# Designing a minibinder against a transposase IS200-like protein

The target was a transposase IS200-like domain-containing protein from a Myxococcales bacterium.

Target sequence: MQSTPRKKIKHFNDPGQAHFLTFSCFQRLPLLTKQRPIHWFLSALSKTCRNLDYSLWGYVIMPEHIHLVIHPKTDEYDISAFLQAIKQPVSRVAKSWLSANDPHWLSKLTIQRSDGKKEFHFWQSGGGYDRNVFTEGEARQKIEYLHYNPVRRGLVNDPLEWKWSSARWWEVVGKYGIDLSEY

Starting binder sequence: MKKKKLTLSEIKKIFEKELKKDVKEDAKENDDESEEEVEELVKILLFLYFLFLLDFYVKFIKK

Structure prediction before any mutation:
């Protein structure tokens, strides 16, 4: 009997399906509280969605973790590759910036391996979450869920008070609608 | 009577002002990012809104 692999996340890369994703900073440290790390993440997210041909339907950046609702525009896709394309550039930029600007935090995010080598970690290995989203109704529910996460965590009293989410986009679009006649 | 919708240009103007305010407010609190970095972040957020979030609207809401 083959034992279950110790991998913490399985991805089901089914054509046409959106994904609700959650992933965390290393040791659930609040590495996404300040604008500079958030800027690194949003830059990587934007580039990755464009380069790998994904749409982003909703997002929230929490101090220690991220929720996304994404939709691959291609029939063949790989969520693991999508996440790696975001996480690696953020880790690289963070390591470089902390080396120059904050050796104390660099040290906090660096562990010593059993072979004596040091590894820098911005993100937590494993422990994430990936759920396929099958319908428009499910997508709307997940988007509303992630917009309310800062309220549930006691960070703000209203989703529109949390600047690092898609809530304000959806509020404006829902209130007015978009005239696409020239699109 | 039909509800008057906003053009993409009108929505972009709304978000340019709001995002610039938010990003400048955080940069001031952090005393960290330059004016050029603030402008870059605002552009990234506008790209996310109009290249990616718009896709859901067109796919499901525009119908």
């Amino acid at each position: 009997m083959q034992s279950t692999p110790r991998k913490k996340i399985k991805h089901f890369n089914d054509p046409g399906q959106a994904h609700f994703l959650t992933f965390s900073c290393f040791q659930r440290l609040p590495l996404l509280t300040k604008q500079r790390p958030i800027h690194w993440f949003l830059s990587a997210l934007s580039k990755t969605c464009r380069n790998l041909d994904y749409s982003l339907w909703g997002y929230v950046i929490m101090p220690e973790h991220i929720h996304l609702v994404i939709h691959p525009k291609t029939d063949e896709y790989d969520i693991s590759a999508f996440l790696q394309a975001i996480k690696q550039p953020v880790s690289r930029v963070a390591k470089s910036w902390l080396s120059a600007n904050d050796p104390h935090w660099l040290s906090k995010l660096t562990i010593q391996r059993s072979d004596g080598k040091k590894e820098f970690h911005f993100w937590q290995s494993g422990g994430g979450y990936d759920r396929n989203v099958f319908t428009e109704g499910e997508a709307r529910q997940k988007i509303e869920y992630l917009h309310y996460n800062p309220v549930r965590r006691g960070l703000v009293n209203d989703p529109l008070e949390w600047k690092w989410s898609s809530a304000r986009w959806w509020e404006v679009v829902g209130k007015y609608g978009i005239d696409l006649s020239e699109y | 009577m039909k509800k008057k919708k906003l053009t993409l240009s009108e929505i972009k103007k709304i978000f340019e002002k709001e995002l610039k305010k938010d990003v400048k407010e955080d940069a001031k609190e952090n005393d960290d990012e330059s004016e050029e970095e603030v402008e870059e972040l605002v552009k990234i957020l506008l790209f996310l809104y109009f290249l990616f979030l718009l896709d859901f609207y067109v796919k499901f809401i525009k119908k």

All structures and outcomes here came from computation, and none was measured by experiment.

## Step 1: F52V/F60K

Both changes replaced phenylalanines in the binder's second helix. F52 lay against target C49, R50 and L56, and F60 against target W57 and E136. The predicted affinity conferred by F52V/F60K trailed that of the starting design, which remained the incumbent.

V52 touched target L56, W57 and W169, while K60 kept E136 but lost W57. Valine may have been too small for this hydrophobic site, although the two changes could not be separated.

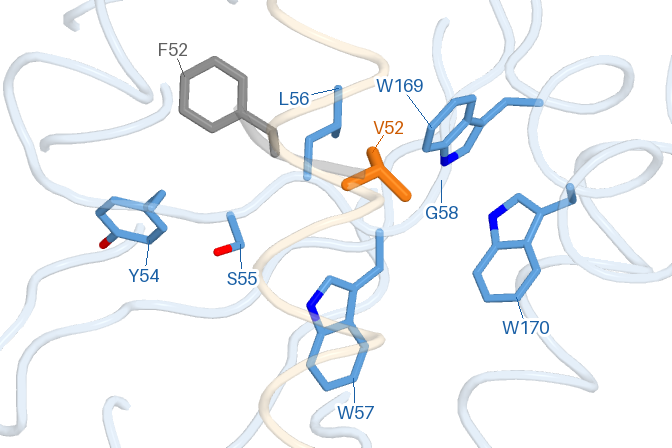
F52V near target L56, W57 and W169, with the old side chain gray, the new one orange and target residues blue. Throughout, dashed lines are the polar contacts of just the one model drawn; the text goes by what most predictions agree on, which may be fewer bonds.

## Step 2: V23I/L53K

V23, in the first helix, made a backbone hydrogen bond to target Q35. L53, in the second, bonded backbone to backbone with target L56 and rested on W57, S166 and W169. V23I/L53K impaired predicted binding and was dropped.

I23 only grazed Q35, and K53 exchanged the leucine's partners for target I178. A charge probably suited these nonpolar surroundings poorly, though the lost bond at position 23 could also have mattered.

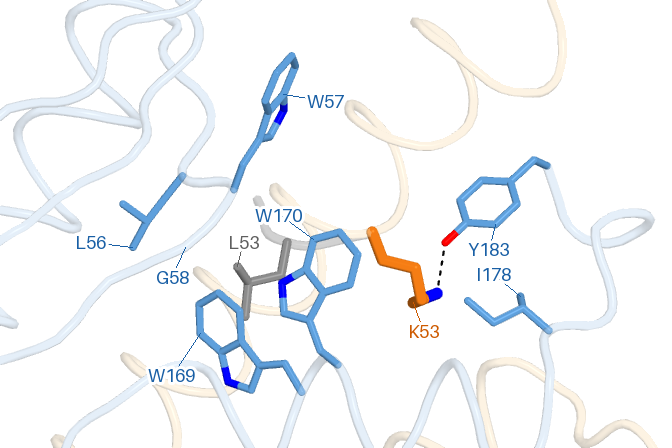
L53K with target L56, W57, W169 and I178.

## Step 3: L41A/F56Y

In the second helix, L41 contacted target Q35, H39, L42 and W164, and F56 contacted target W57, A139, R140 and W170. With L41A/F56Y in place, predicted binding was far weaker than for the incumbent, which stayed.

A41 retained only H39, and Y56 sat against target W57, I143 and W170. Removing the leucine's bulk likely left a gap, and the tyrosine hydroxyl may have been costly to bury.

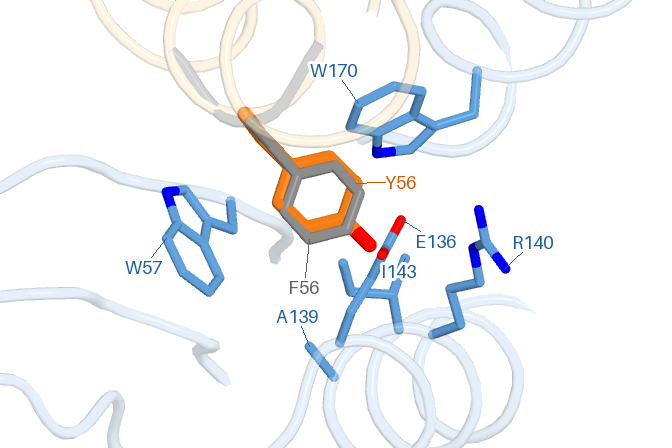
F56Y with target W57, I143 and W170.

## Step 4: E33Y/F52W

E33, in the loop between the helices, hydrogen-bonded to target Q35 and H39 and leaned on R36. F52 lay against target C49, R50 and L56. E33Y/F52W gave a better predicted binder and became the incumbent.

Y33 touched the glutamate's partners and kept the bond to H39. W52 faced a different patch, formed by target W57, W169, W170 and V173. Its broad indole plausibly filled this aromatic site better than smaller side chains, but Y33 may have shared the credit.

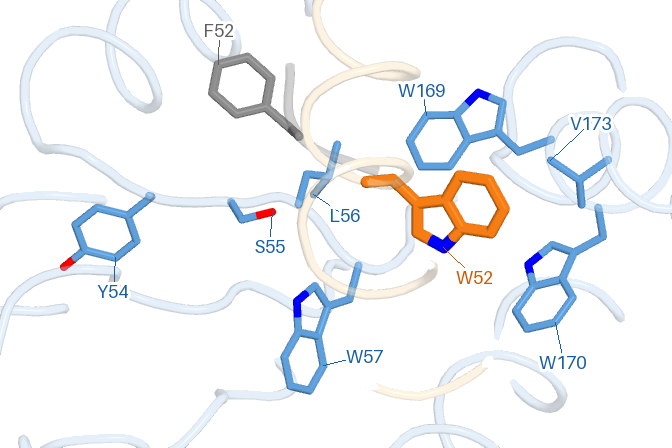
F52W with target W57, W169, W170 and V173.

## Step 5: L8M/I11M

In the first helix, L8 touched target L180 and Y183, and I11 touched target I178. Model output for L8M/I11M showed essentially unaltered binding, so the incumbent stayed.

M8 kept only Y183, while M11 kept I178 and added target V172. The flexible methionines apparently covered this nonpolar stretch about as well as the branched residues had.

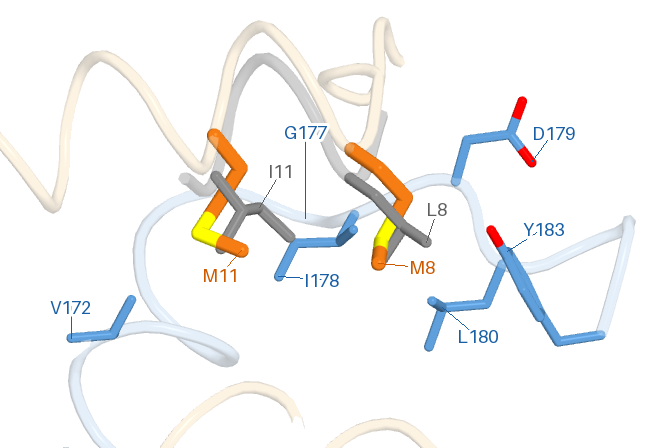
L8M and I11M with target V172, I178, L180 and Y183.

## Step 6: L6A/K59R

L6, in the N-terminal loop, rested on target Y176 and formed backbone hydrogen bonds with G177 and D179. K59, in the second helix, just brushed target H71. The L6A/K59R variant's predicted grip was no tighter or looser than before, and it was not kept.

A6 lost Y176 but preserved the backbone bonds, and R59 reached target W57. Position 6 seemed to work mainly through its main chain.

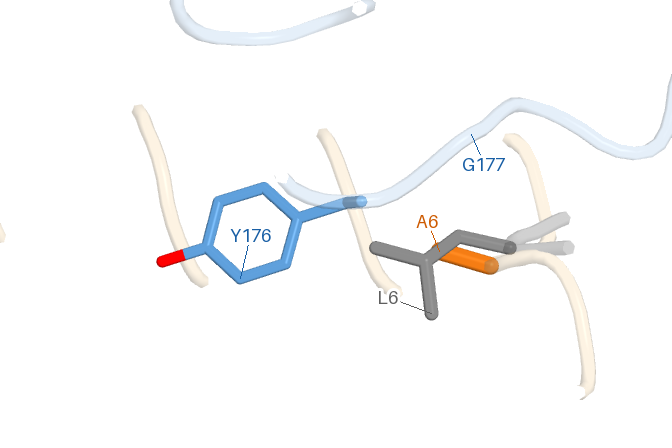
L6A with target Y176 and G177.

## Step 7: K3H/L48W

Near the N-terminus, K3 hydrogen-bonded to the backbone of target G174 and touched Y176. L48, in the second helix, sat among target L45, S46, L56 and W169. The predicted affinity conferred by K3H/L48W fell far below the incumbent's, and the pair was discarded.

H3 made only slight contact with target K175. W48 lost W169 but added target L42, Y59 and a hydrogen bond to S46. Those additions did not explain the decline. The indole may have crowded a leucine-sized site, or the lysine's bond may have been missed.

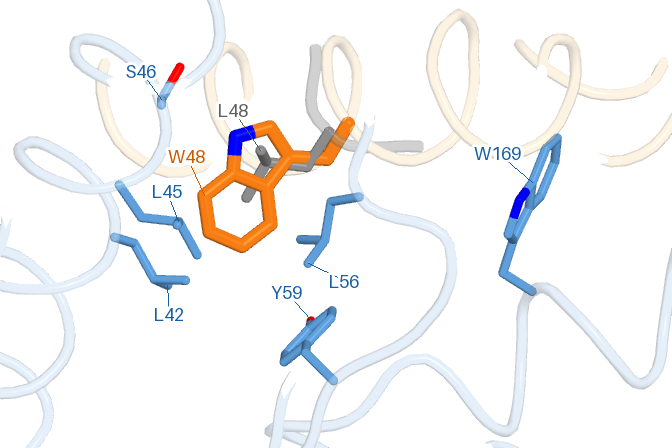
L48W with target L42, L45, S46, L56, Y59 and W169.

## Step 8: Y49F/F60V

In the second helix, Y49 lay on target W169, and F60 on target W57 and E136. Y49F/F60V improved predicted binding and was carried forward into the incumbent.

F49 touched target V172 as well as W169, and V60 kept only E136. Nearby, binder Y57, V58 and I61 gained contacts with target W170, L180 and E136, respectively. Losing a hydroxyl may have suited the nonpolar surface, or a smaller residue at 60 may have let the helix settle.

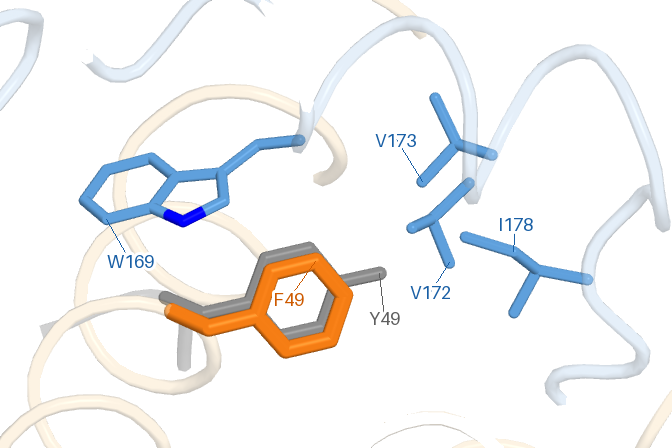
Y49F with target W169 and V172.

## Step 9: E18M/N30D

E18, in the first helix, skimmed target Y176, and N30, in the connecting loop, skimmed target R36. With E18M/N30D in place, predicted binding was about the same as for the incumbent, which was retained.

M18 found no consistent partner, and D30 remained at the fringe of R36. Both positions were probably too peripheral to matter much.

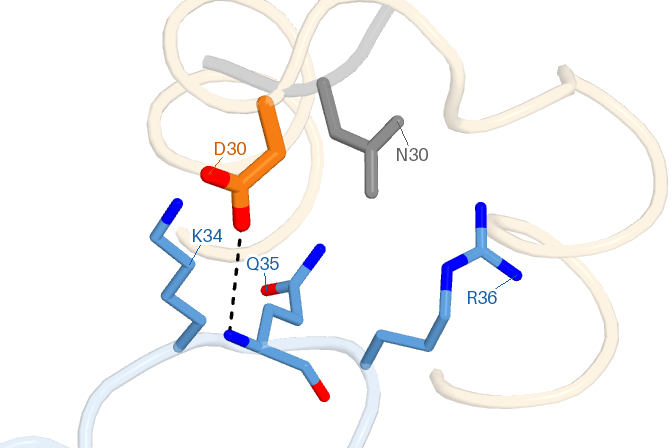
N30D near target Q35 and R36.

## Step 10: D26S/K63R

D26, in the first helix, touched target Q35 and formed a salt bridge with K163. The binder's last residue, K63, formed one with target E136. D26S/K63R brought no real change in predicted binding and was set aside.

S26 still touched Q35 and hydrogen-bonded to K163, while R63 preserved the bridge to E136. A neutral polar partner appeared sufficient for K163.

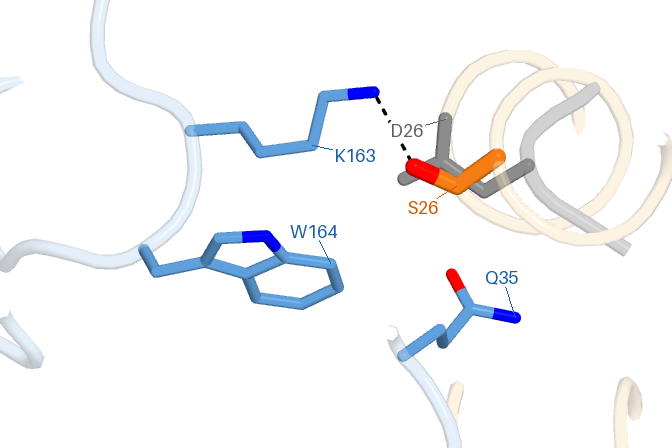
D26S with target Q35 and K163.

## Step 11: D31G/K63R

D31, in the connecting loop, had no lasting contact with the target, whereas K63 paired with target E136. Model output for D31G/K63R indicated similar binding, leaving the incumbent in place.

Neither new residue engaged the target consistently. Arginine had now scored alike with and without the bridge to E136, suggesting that this terminal charge pair contributed little.

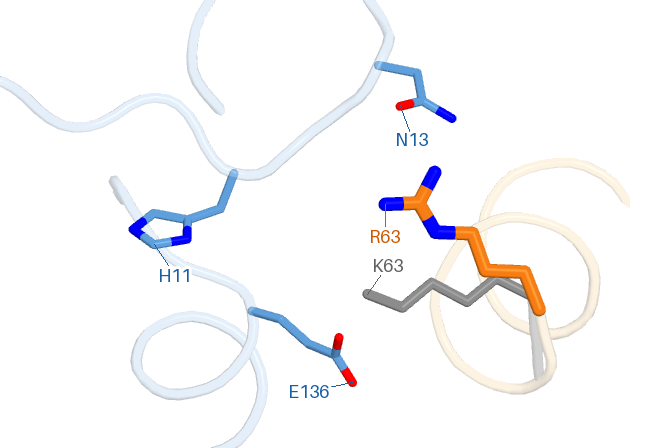
K63R near target E136.

## Step 12: N30D/L54Y

The loop residue N30 grazed target R36, and L54, in the second helix, rested on target Y183. The N30D/L54Y variant's modelled grip matched the incumbent's, and it was not adopted.

D30 made no stable contact, and Y54 still rested on Y183. The site apparently had room for a ring but offered it no new partner.

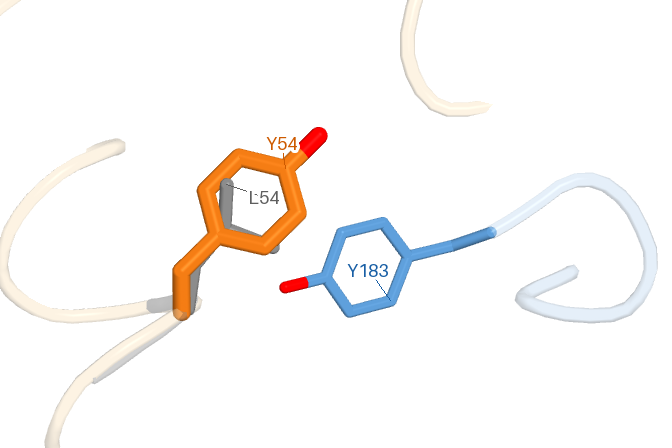
L54Y with target Y183.

## Step 13: F49R/W52F

In the second helix, F49 touched target W169 and V172. W52 lay among target W57, W169, W170 and V173 and hydrogen-bonded to the backbone of W57. The predicted affinity conferred by F49R/W52F trailed the incumbent's by a wide margin, so neither change was kept.

R49 lost V172. F52 lost V173 and the hydrogen bond, which a phenyl ring cannot donate. This fitted the earlier hints that position 52 favored tryptophan, although placing a charge on a hydrophobic surface could also have been costly.

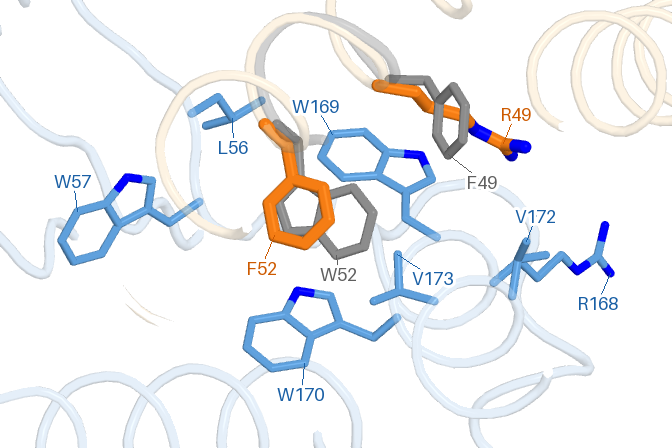
W52F and F49R with target W57, W169, W170, V172 and V173.

## Step 14: N30D/V58I

N30 lay at the edge of target R36, and V58, in the second helix, touched target L180. N30D/V58I did not move predicted binding, and the incumbent stood.

I58 reached target Y183 as well as L180, to no evident benefit. D30 formed a salt bridge with R36 while binder D32 lost its own, so one acid seemingly just replaced another.

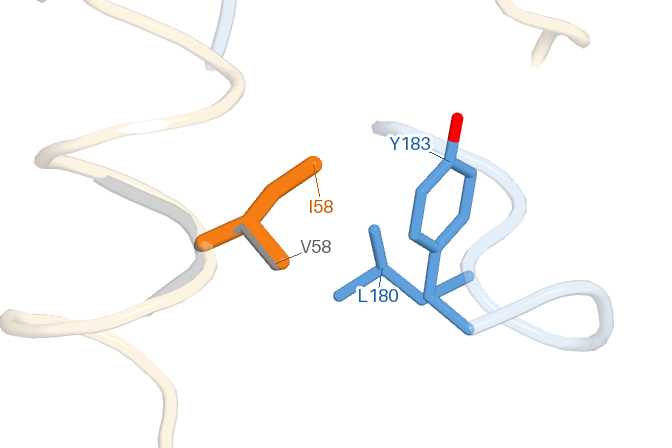
V58I with target L180 and Y183.

## Step 15: N30D/F49A

N30 made glancing contact with target R36, and F49 covered target W169 and V172. With N30D/F49A in place, predicted binding stayed about level with the incumbent's, and the pair was left out.

D30 again took over the bridge from binder D32, and A49 kept only W169. Since N30D had accompanied only neutral results, the ring at 49 was probably dispensable. The decline in step 13 therefore more likely reflected the arginine itself, the loss of W52, or both.

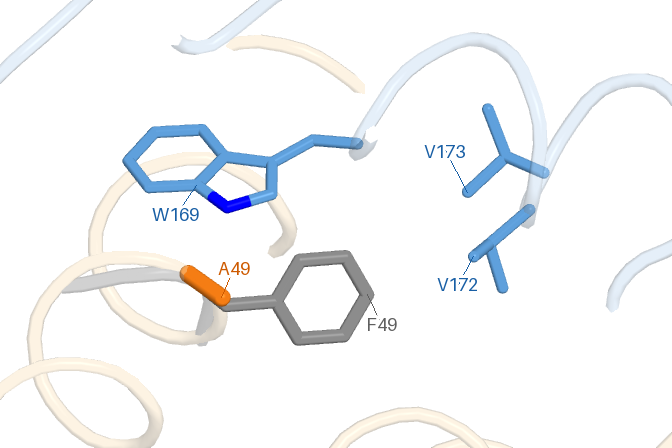
F49A with target W169 and V172.

## Step 16: E18M/D32G

E18, in the first helix, lightly touched target Y176, and the loop residue D32 formed a salt bridge with target R36. E18M/D32G made no appreciable difference to predicted binding and was not retained.

M18 brushed target V172, and G32 made a backbone hydrogen bond to R36. That bond may have compensated, or the salt bridge may have been worth little.

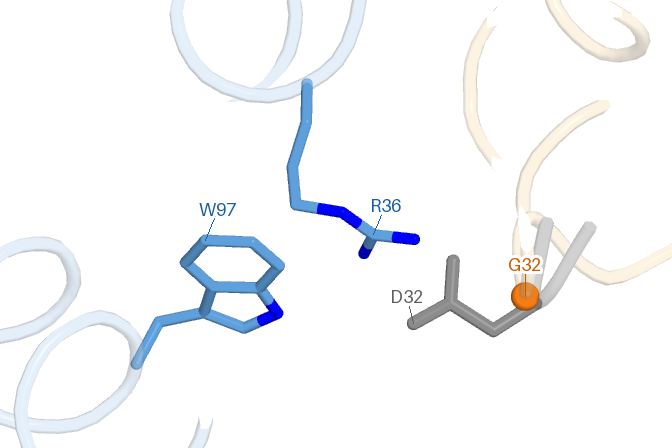
D32G with target R36.

## Step 17: I14K/V60A

I14, in the first helix, leaned on target Y176, and V60, in the second, on target E136. Model output for I14K/V60A showed binding largely unaltered, and the incumbent was kept.

K14 still touched Y176, plausibly through its aliphatic stem, while A60 only skimmed target E136 and R140. Position 60 evidently needed little bulk.

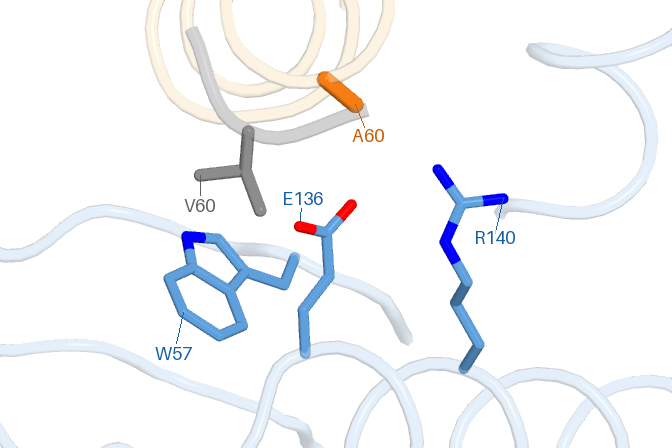
V60A with target W57, E136 and R140.

## The final design

The best design was the one from step 8, carrying E33Y/Y49F/F52W/F60V. It was predicted to bind far better than the starting design, with a confidently modelled interface.

Final binder sequence: MKKKKLTLSEIKKIFEKELKKDVKEDAKENDDYSEEEVEELVKILLFLFFLWLLDFYVKVIKK

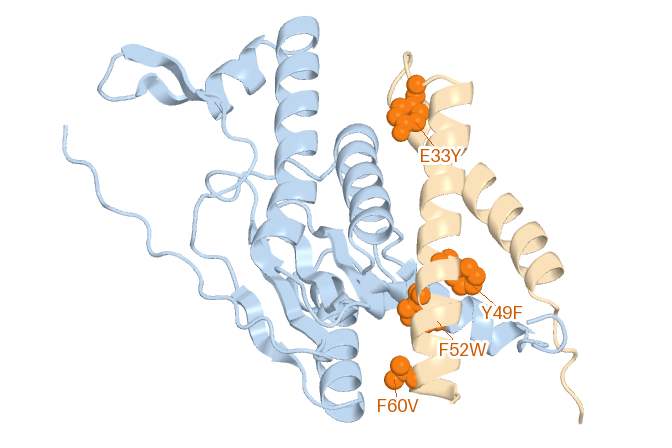
The final complex, with the target pale blue, the binder pale orange and side chains that differ from the start as orange spheres.

## What this target wants from a binder

The predictions favored a hydrophobic face on the binder's second helix, although paired changes left each residue's share uncertain. The best-supported feature was tryptophan at 52, set among target W57, W169, W170 and V173 and hydrogen-bonded to the W57 backbone. Around it, they favored leucine at 41 against target Q35 and H39, leucine at 48 against target L45 and L56, leucine at 53 near target I178, and phenylalanine at 56 against target W57 and W170.

They also favored tyrosine at 33 beside target H39, a nonpolar residue at 49 and a small one at 60. The backbone pairing of binder residue 6 with target G177 and D179 survived a smaller side chain. Peripheral charges at binder positions 26, 30, 32 and 63 made little predicted difference.

The changes to avoid, each seen only as part of a pair predicted to bind worse, were shrinking 41 or 52, enlarging 48, adding a hydroxyl at 56, and placing a positive charge at 49, 53 or 60. K3 and V23 were also safer left alone, since replacing them cost hydrogen bonds in variants predicted to be weaker.